# Substitutions in a minibinder against a Flavobacterium 2'-5' RNA ligase superfamily protein

The target was a 2'-5' RNA ligase superfamily protein from Flavobacterium.

Target sequence: MEGHYSVAFYPSETVIAQVKGMKERLSDKVGWFHSKNSVGHITVCEFKASDAVIEKVKQQLTRLADGFEPVKVRLTNFGSYPNGAFFIAPDAISKSNLKPIMKRINDTLIIKNLHKSDDPHLSIARRLTPEHIETAYKMFTEIDTHFLCESMVLRKFNETIKQFEVTDTFPFQGNPQKEIQGTLF

Starting binder: SLAGMPMTGGHYRQAFELLKAFYAAVKGRPMSNSEYARFMREMVRELEPHLDGDITNGQFIEAMAEVAKKFGFSDEEAEQLRQLLERLFRELNQ

Predicted structure:
Amino acid sequence: MEGHYSVAFYPSETVIAQVKGMKERLSDKVGWFHSKNSVGHITVCEFKASDAVIEKVKQQLTRLADGFEPVKVRLTNFGSYPNGAFFIAPDAISKSNLKPIMKRINDTLIIKNLHKSDDPHLSIARRLTPEHIETAYKMFTEIDTHFLCESMVLRKFNETIKQFEVTDTFPFQGNPQKEIQGTLF
Amino acid sequence: SLAGMPMTGGHYRQAFELLKAFYAAVKGRPMSNSEYARFMREMVRELEPHLDGDITNGQFIEAMAEVAKKFGFSDEEAEQLRQLLERLFRELNQ
Repeated sequence: MEGHYSVAFYPSETVIAQVKGMKERLSDKVGWFHSKNSVGHITVCEFKASDAVIEKVKQQLTRLADGFEPVKVRLTNFGSYPNGAFFIAPDAISKSNLKPIMKRINDTLIIKNLHKSDDPHLSIARRLTPEHIETAYKMFTEIDTHFLCESMVLRKFNETIKQFEVTDTFPFQGNPQKEIQGTLF
Repeated sequence: SLAGMPMTGGHYRQAFELLKAFYAAVKGRPMSNSEYARFMREMVRELEPHLDGDITNGQFIEAMAEVAKKFGFSDEEAEQLRQLLERLFRELNQ
């Protein structure tokens, strides 16, 4: 049996609260929308895995996190995709620091059909209508906030509540990355 | 092929940067924030039939070229934009 999983970066509690306030203000104007009740996060990837495979993924994530250094992330722009997504984006420097970490995770995981993110963003809403996208841009024009990205999380989708739940947290340790018994090859 | 390749966040970001540059070159001024929001509104509307699956590169390119005509680009300018997007996405997909 396969579970549905995600690897993500959670921002600070302060940024989570700020994003929750934005979601509430938007829903007061446009009604319920997808991800209205989700905790703000930056997705790295989504995938399906069996229990056996996920245990190997956790080992990979532990080793990766051991070598990652904390990254300062500054969030300075609102953006959208024409699939109805509306989000907060990191500035150029923060993107340049996040993208290599995301790529390293996505290239390392032993998952065949990994749904990867290559454009870091912190979602406010998904699948907004055309009119609601325009409303969001009128409501949200400027943002400048930040957090220290010092861990990544593994999440499992809970089919009962229809939300991802954190199952594991992998703190970034900043240790020099030794070649994983890759010398065993 | 572009018809089989799904859009990624990188495709979206690069395409809208290209649109802004194209807009500025053709119109002689930058696209305003309100113009961009209206363009995005029309893009979401144009792509609504495809939201239950992955939007493909081909579907996106078609949508952007059609929406551009609603924003005062000629048929020739919309075709230029289409060709630039096709070249961009083929490069990104390598």

Every structure and binding verdict here came from prediction, and none was measured.

Step 1. The starting binder, the first incumbent, received G10→S + N33→R. G10, in helix 1, made a backbone hydrogen bond to target D118; N33, in helix 2, had no lasting contact. The predicted binding verdict was neutral, and the incumbent stayed. S10 kept the bond, while R33 lay against target T141 and hydrogen-bonded to the backbone of Y137 and F140. These added contacts brought no evident gain.

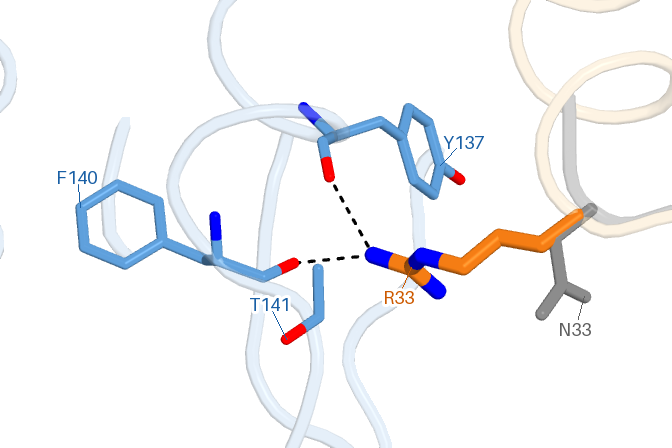
N33→R near target Y137, F140 and T141, with the old side chain gray, the new one orange and target residues blue. Each close-up shows one of several predicted models, with close polar atoms joined by dashes; a bond that most other predictions lack is treated as absent in the text.

Step 2. Y36→H + L47→N altered two helix 2 residues, which rested on target Y137 and P82 respectively. Set against the incumbent, the variant's modelled binding was far inferior. H36 and neighbouring A37 lost hold of Y137, and N47 only grazed P82. Smaller, more polar side chains probably covered these rings poorly.

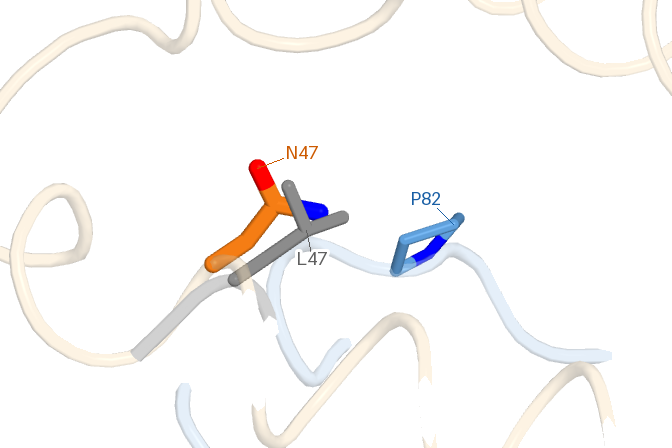
L47→N beside target P82.

Step 3. G10→E + A37→Q replaced the glycine bonded to target D118 and the alanine against target Y137. Interaction was predicted to be strongly disfavoured. Q37 still met Y137. E10 kept the backbone bond and formed a salt bridge with target K99, but sat close to D119, where repulsion between acids may have outweighed that gain.

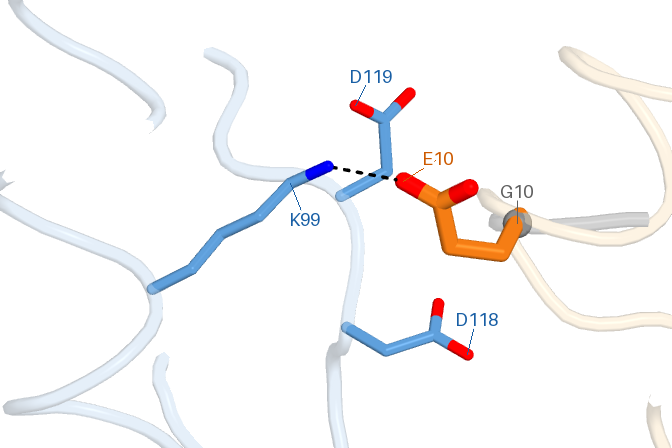
G10→E among target K99, D118 and D119.

Step 4. F16→Y + V44→N changed two residues touching target P82, from helices 1 and 2; V44 also reached target P130. The computed verdict was very unfavourable. No reliable binding arrangement emerged. Both substitutions put polar groups against proline rings, plausibly shedding water without finding hydrogen-bond partners.

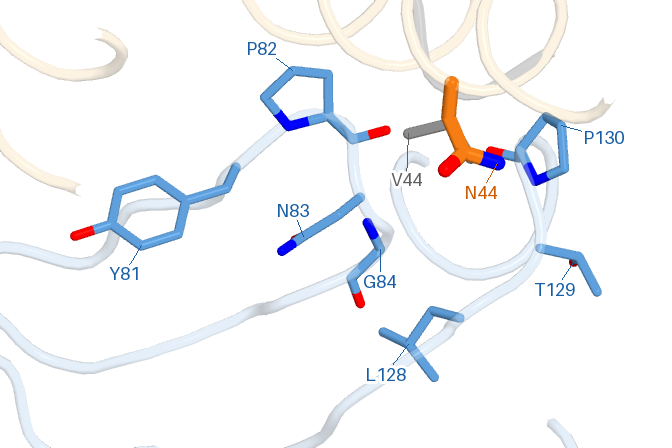
V44→N, overlaid on the earlier design's pose, near target P82 and P130.

Step 5. In Y12→I + R13→W, the binder's tyrosine had lain against target Y81 and P82, and its arginine had paired with target D119 near the like-charged K95. Predicted binding was inferior to the incumbent's. I12 kept both partners, and W13 spread over target F87, A89, K95 and D119 without the salt bridge. Binder F16, R41 and R45 each lost a packing contact, suggesting a shifted fit that the new contacts did not offset.

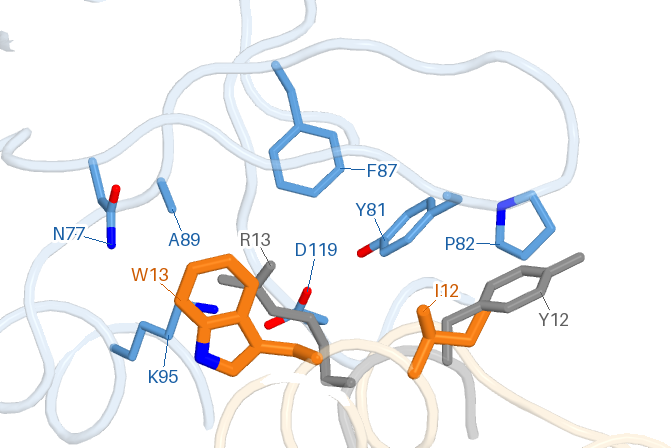
Y12→I + R13→W near target Y81, P82, F87, A89, K95 and D119.

Step 6. F16→Y + R38→N involved the phenylalanine on target P82 and a helix 2 arginine that just brushed target E134. In the model, interaction was heavily disfavoured. The binder's placement became uncertain. F16→Y was shared with step 4, which cast suspicion on its added hydroxyl, though it was never tested alone.

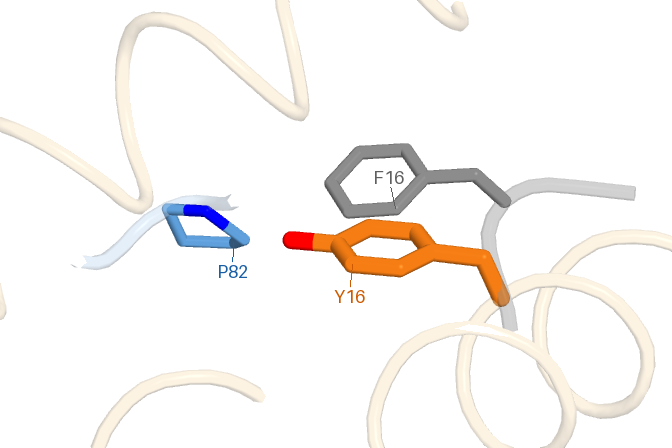
F16→Y beside target P82.

Step 7. R13→V + V44→W exchanged the arginine paired with target D119 and the valine between target P82 and P130. The predicted verdict was strongly unfavourable. V13 scarcely reached D119. W44 left P82, lying on target T129 and P130 and hydrogen-bonding to the L128 backbone. Binder G9, A37 and M40 lost contacts, as though the indole had wedged the partners apart.

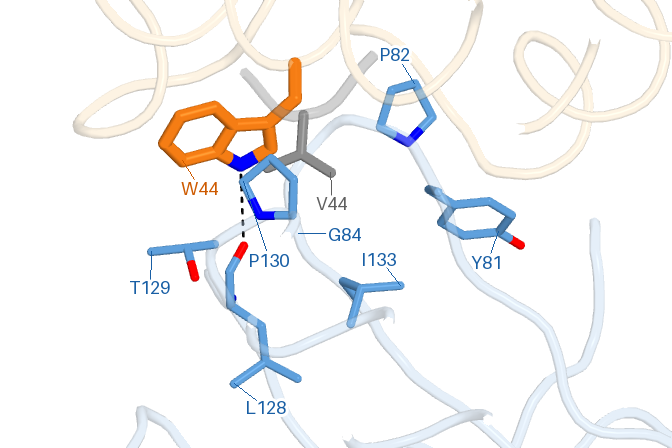
V44→W among target P82, L128, T129 and P130.

Step 8. G10→R + L47→V altered the glycine at target D118 and the leucine on target P82. Computed binding fell far below the incumbent's. No dependable complex was obtained, despite a positive charge introduced near target acids. Arginine may have been too large there, or valine too short to reach P82.

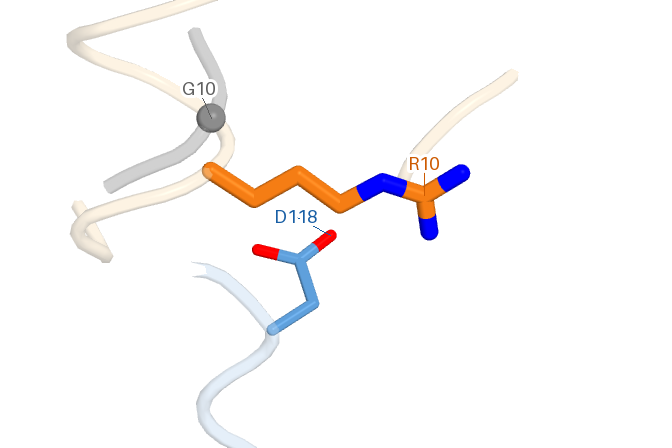
G10→R beside target D118.

Step 9. Before R41→F + F60→W, the helix 2 arginine lay on target P130 and formed a salt bridge with E134, while F60, in helix 3, touched target P82. Interaction was expected to be greatly disfavoured. The model settled on no clear placement, so crowding by either aromatic ring remained a conjecture.

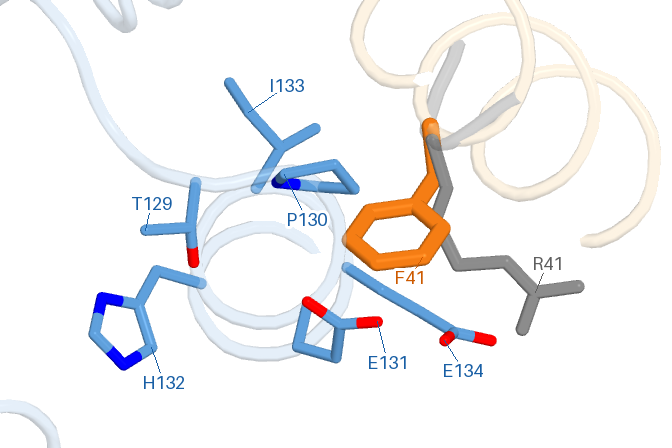
R41→F, overlaid on the earlier design's pose, near target P130 and E134.

Step 10. F16→G + L51→K replaced hydrophobic residues resting on target P82 and N83 respectively. The modelled verdict was very unfavourable. G16 held no contact, K51 merely skirted target R127, and binder G9, A37 and M40 lost contacts. Glycine probably left a cavity and loosened helix 1, while lysine brought like charges together.

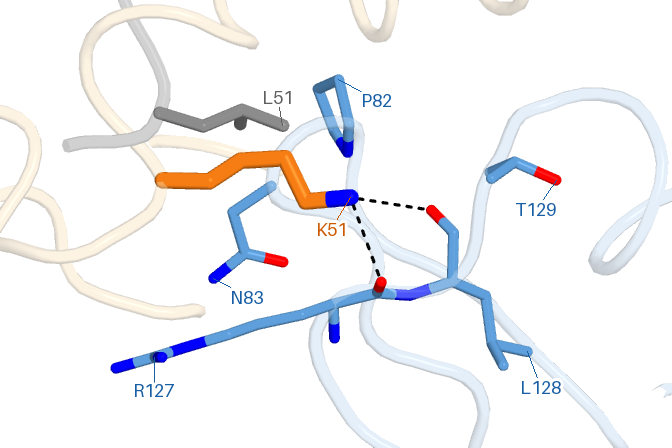
L51→K near target N83 and R127.

Step 11. T8→H + V44→F changed a loop threonine hydrogen-bonded to target D118 and the valine spanning target P82 and P130. Against the incumbent, predicted binding was far inferior. The complex had no trustworthy arrangement. Together with steps 4 and 7, this suggested that position 44 needed a compact, nonpolar side chain, although disturbing T8 could also have mattered.

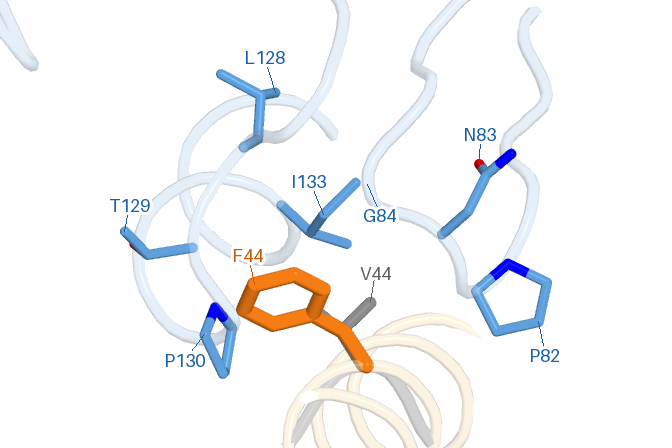
V44→F, overlaid on the earlier design's pose, near target P82 and P130.

Step 12. G10→S + R41→A replaced the glycine bonded to target D118 and the arginine paired with target E134. Interaction was predicted to be favoured, and the variant became the incumbent. S10 added a second hydrogen bond to D118, and A41 still touched target P130 and E134 without the salt bridge. Alanine may have allowed a snug fit with less flexibility to lose. Serine had brought no gain in step 1, but with a different partner, so neither substitution could claim the credit.

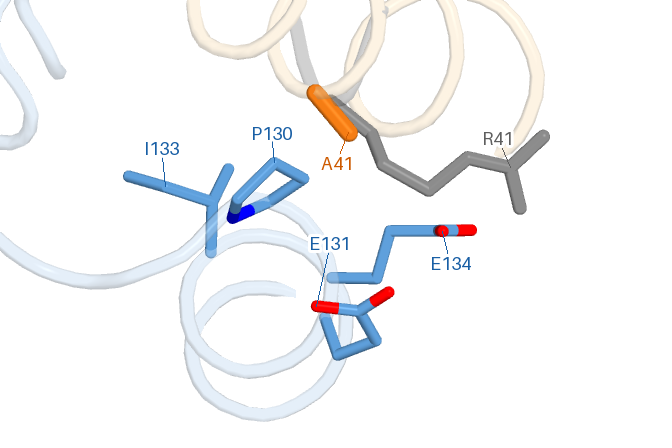
R41→A near target P130 and E134.

Step 13. S10→V + R45→M exchanged the serine bonded to target D118 and a helix 2 arginine that lay on target P130 and paired with E131. The computed verdict was strongly unfavourable. V10 pressed against D118, keeping only the backbone bond. M45 retained P130 without the salt bridge, and binder M40 lost target S80. A branched, nonpolar group beside an aspartate was a plausible cause, consistent with steps 3 and 8, which also had larger residues at 10.

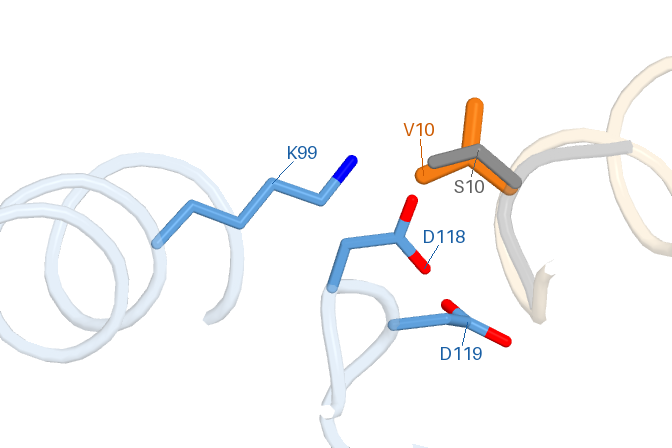
S10→V near target K99, D118 and D119.

Step 14. R13→T + N33→R came next. In the incumbent, R13 touched target Y81 and F87 and paired with D119 close to K95, while N33 only grazed target Y137. Modelled binding was superior, and this variant took over as incumbent. T13 hydrogen-bonded to D119, probably satisfying the acid without repelling K95. R33 lay on target Y137 and T141 and bonded to the Y137 and F140 backbone, whose carbonyls suit arginine's several donors. The share of each substitution was unresolved.

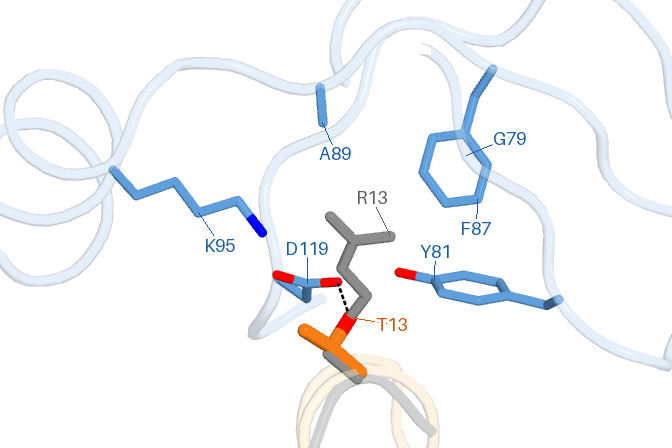
R13→T near target Y81, F87, K95 and D119.

Step 15. G9→R + R45→W changed the helix 1 glycine whose backbone bonded to target D118 and the arginine at target P130 and E131. Interaction was predicted to be sharply disfavoured. No convincing placement remained to show why, though a long side chain at 9 might have obstructed the close backbone approach.

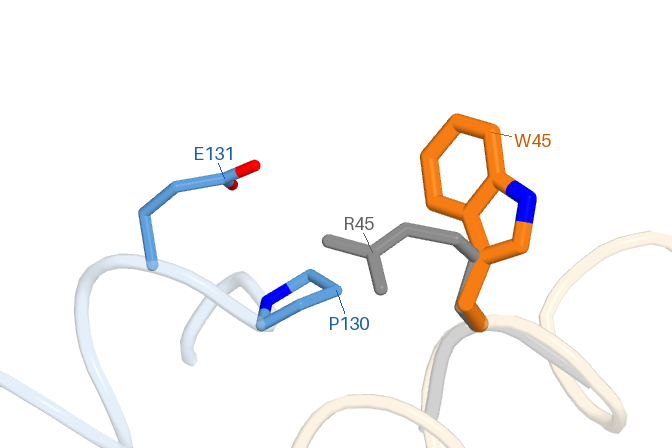
R45→W, overlaid on the earlier design's pose, near target P130 and E131.

Step 16. R33→K + R45→E replaced the arginine bonded to the backbone of target Y137 and F140 and the one paired with target E131. The predicted verdict was unfavourable. K33 traded those bonds for a salt bridge with target E142, and E45 hardly met P130. Lysine probably could not reproduce arginine's spread of hydrogen bonds, and glutamate may have been repelled by E131.

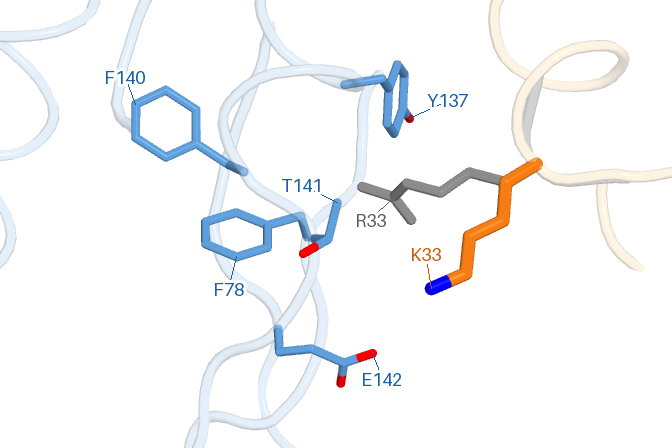
R33→K near target Y137, F140, T141 and E142.

Step 17. S10→G + H11→E reverted the serine bonded to target D118 and changed its helix 1 neighbour, which had no regular partner. Computed binding was about level with that of the incumbent, which was retained. G10 kept the backbone bond, E11 remained uninvolved, and binder M43 gained contact with target P82. Serine's extra bond therefore seemed to matter little.

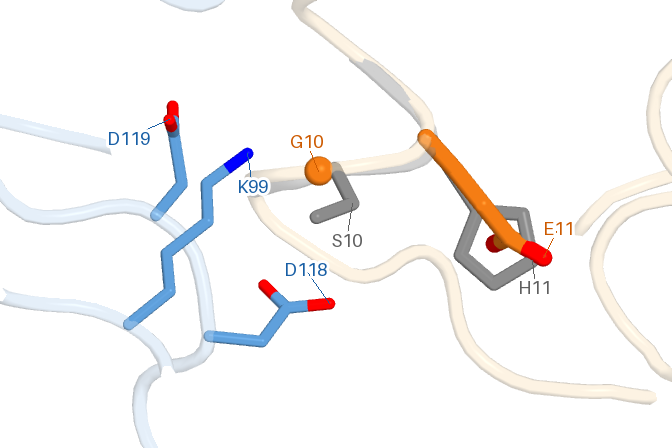
S10→G + H11→E near target K99, D118 and D119.

Step 18. R45→S + L47→I altered the arginine at target P130 and E131 and the leucine on target P82. Interaction was predicted to be essentially unaffected, so neither substitution was adopted. S45 only brushed P130, and I47 kept P82. Binder F60 lost P82, while S10 gained a bond to the target D118 backbone. The E131 salt bridge appeared dispensable here, and isoleucine seemed an adequate stand-in for leucine.

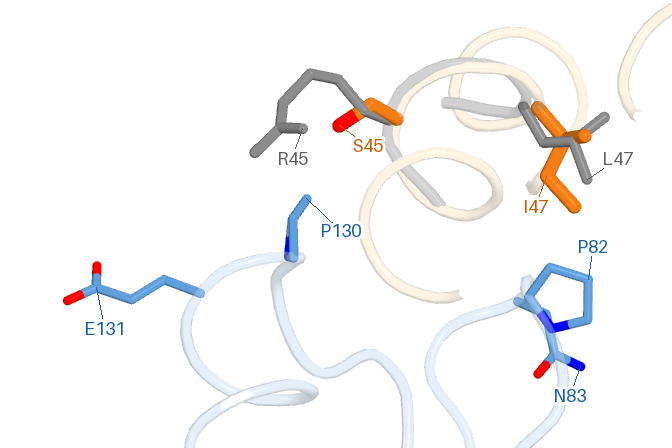
R45→S + L47→I near target P82, P130 and E131.

The best design was that of step 14, carrying G10→S + R13→T + N33→R + R41→A. Its interface was confidently modelled, and its predicted binding far surpassed that of the starting binder.

Final binder: SLAGMPMTGSHYTQAFELLKAFYAAVKGRPMSRSEYARFMAEMVRELEPHLDGDITNGQFIEAMAEVAKKFGFSDEEAEQLRQLLERLFRELNQ

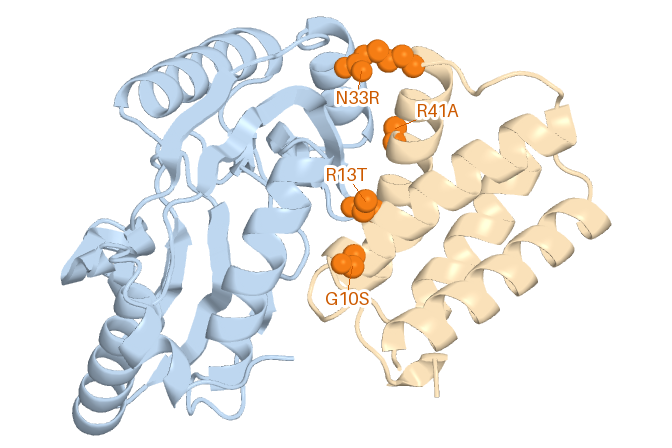
The final complex, with the target pale blue, the binder pale orange and side chains differing from the start as orange spheres.

The predictions favoured a nonpolar cradle around target P82, built from binder Y12, F16, M40, V44, L47 and F60, with L51 against target N83 and Y36 and A37 against target Y137. Fit appeared to matter as much as hydrophobicity: phenylalanine was preferred at 16, valine at 44, and leucine or isoleucine at 47. Variants that made this core more polar, bulkier or hollower fared much worse.

At target D118 and D119, the models favoured small residues and short hydrogen bonds: binder T8, G9, glycine or serine at 10, and threonine at 13. Along helix 2, they favoured alanine at 41 and arginine at 33, the latter reaching the target backbone, while 45 tolerated arginine or serine. Salt bridges were a poor guide, since both improved designs gave one up. The changes to avoid were larger residues at 9 and 10, aromatic rings at 41, 44 and 45, and acids facing target D119 or E131. Because substitutions were always tested in pairs, each of these single-position preferences remained an inference.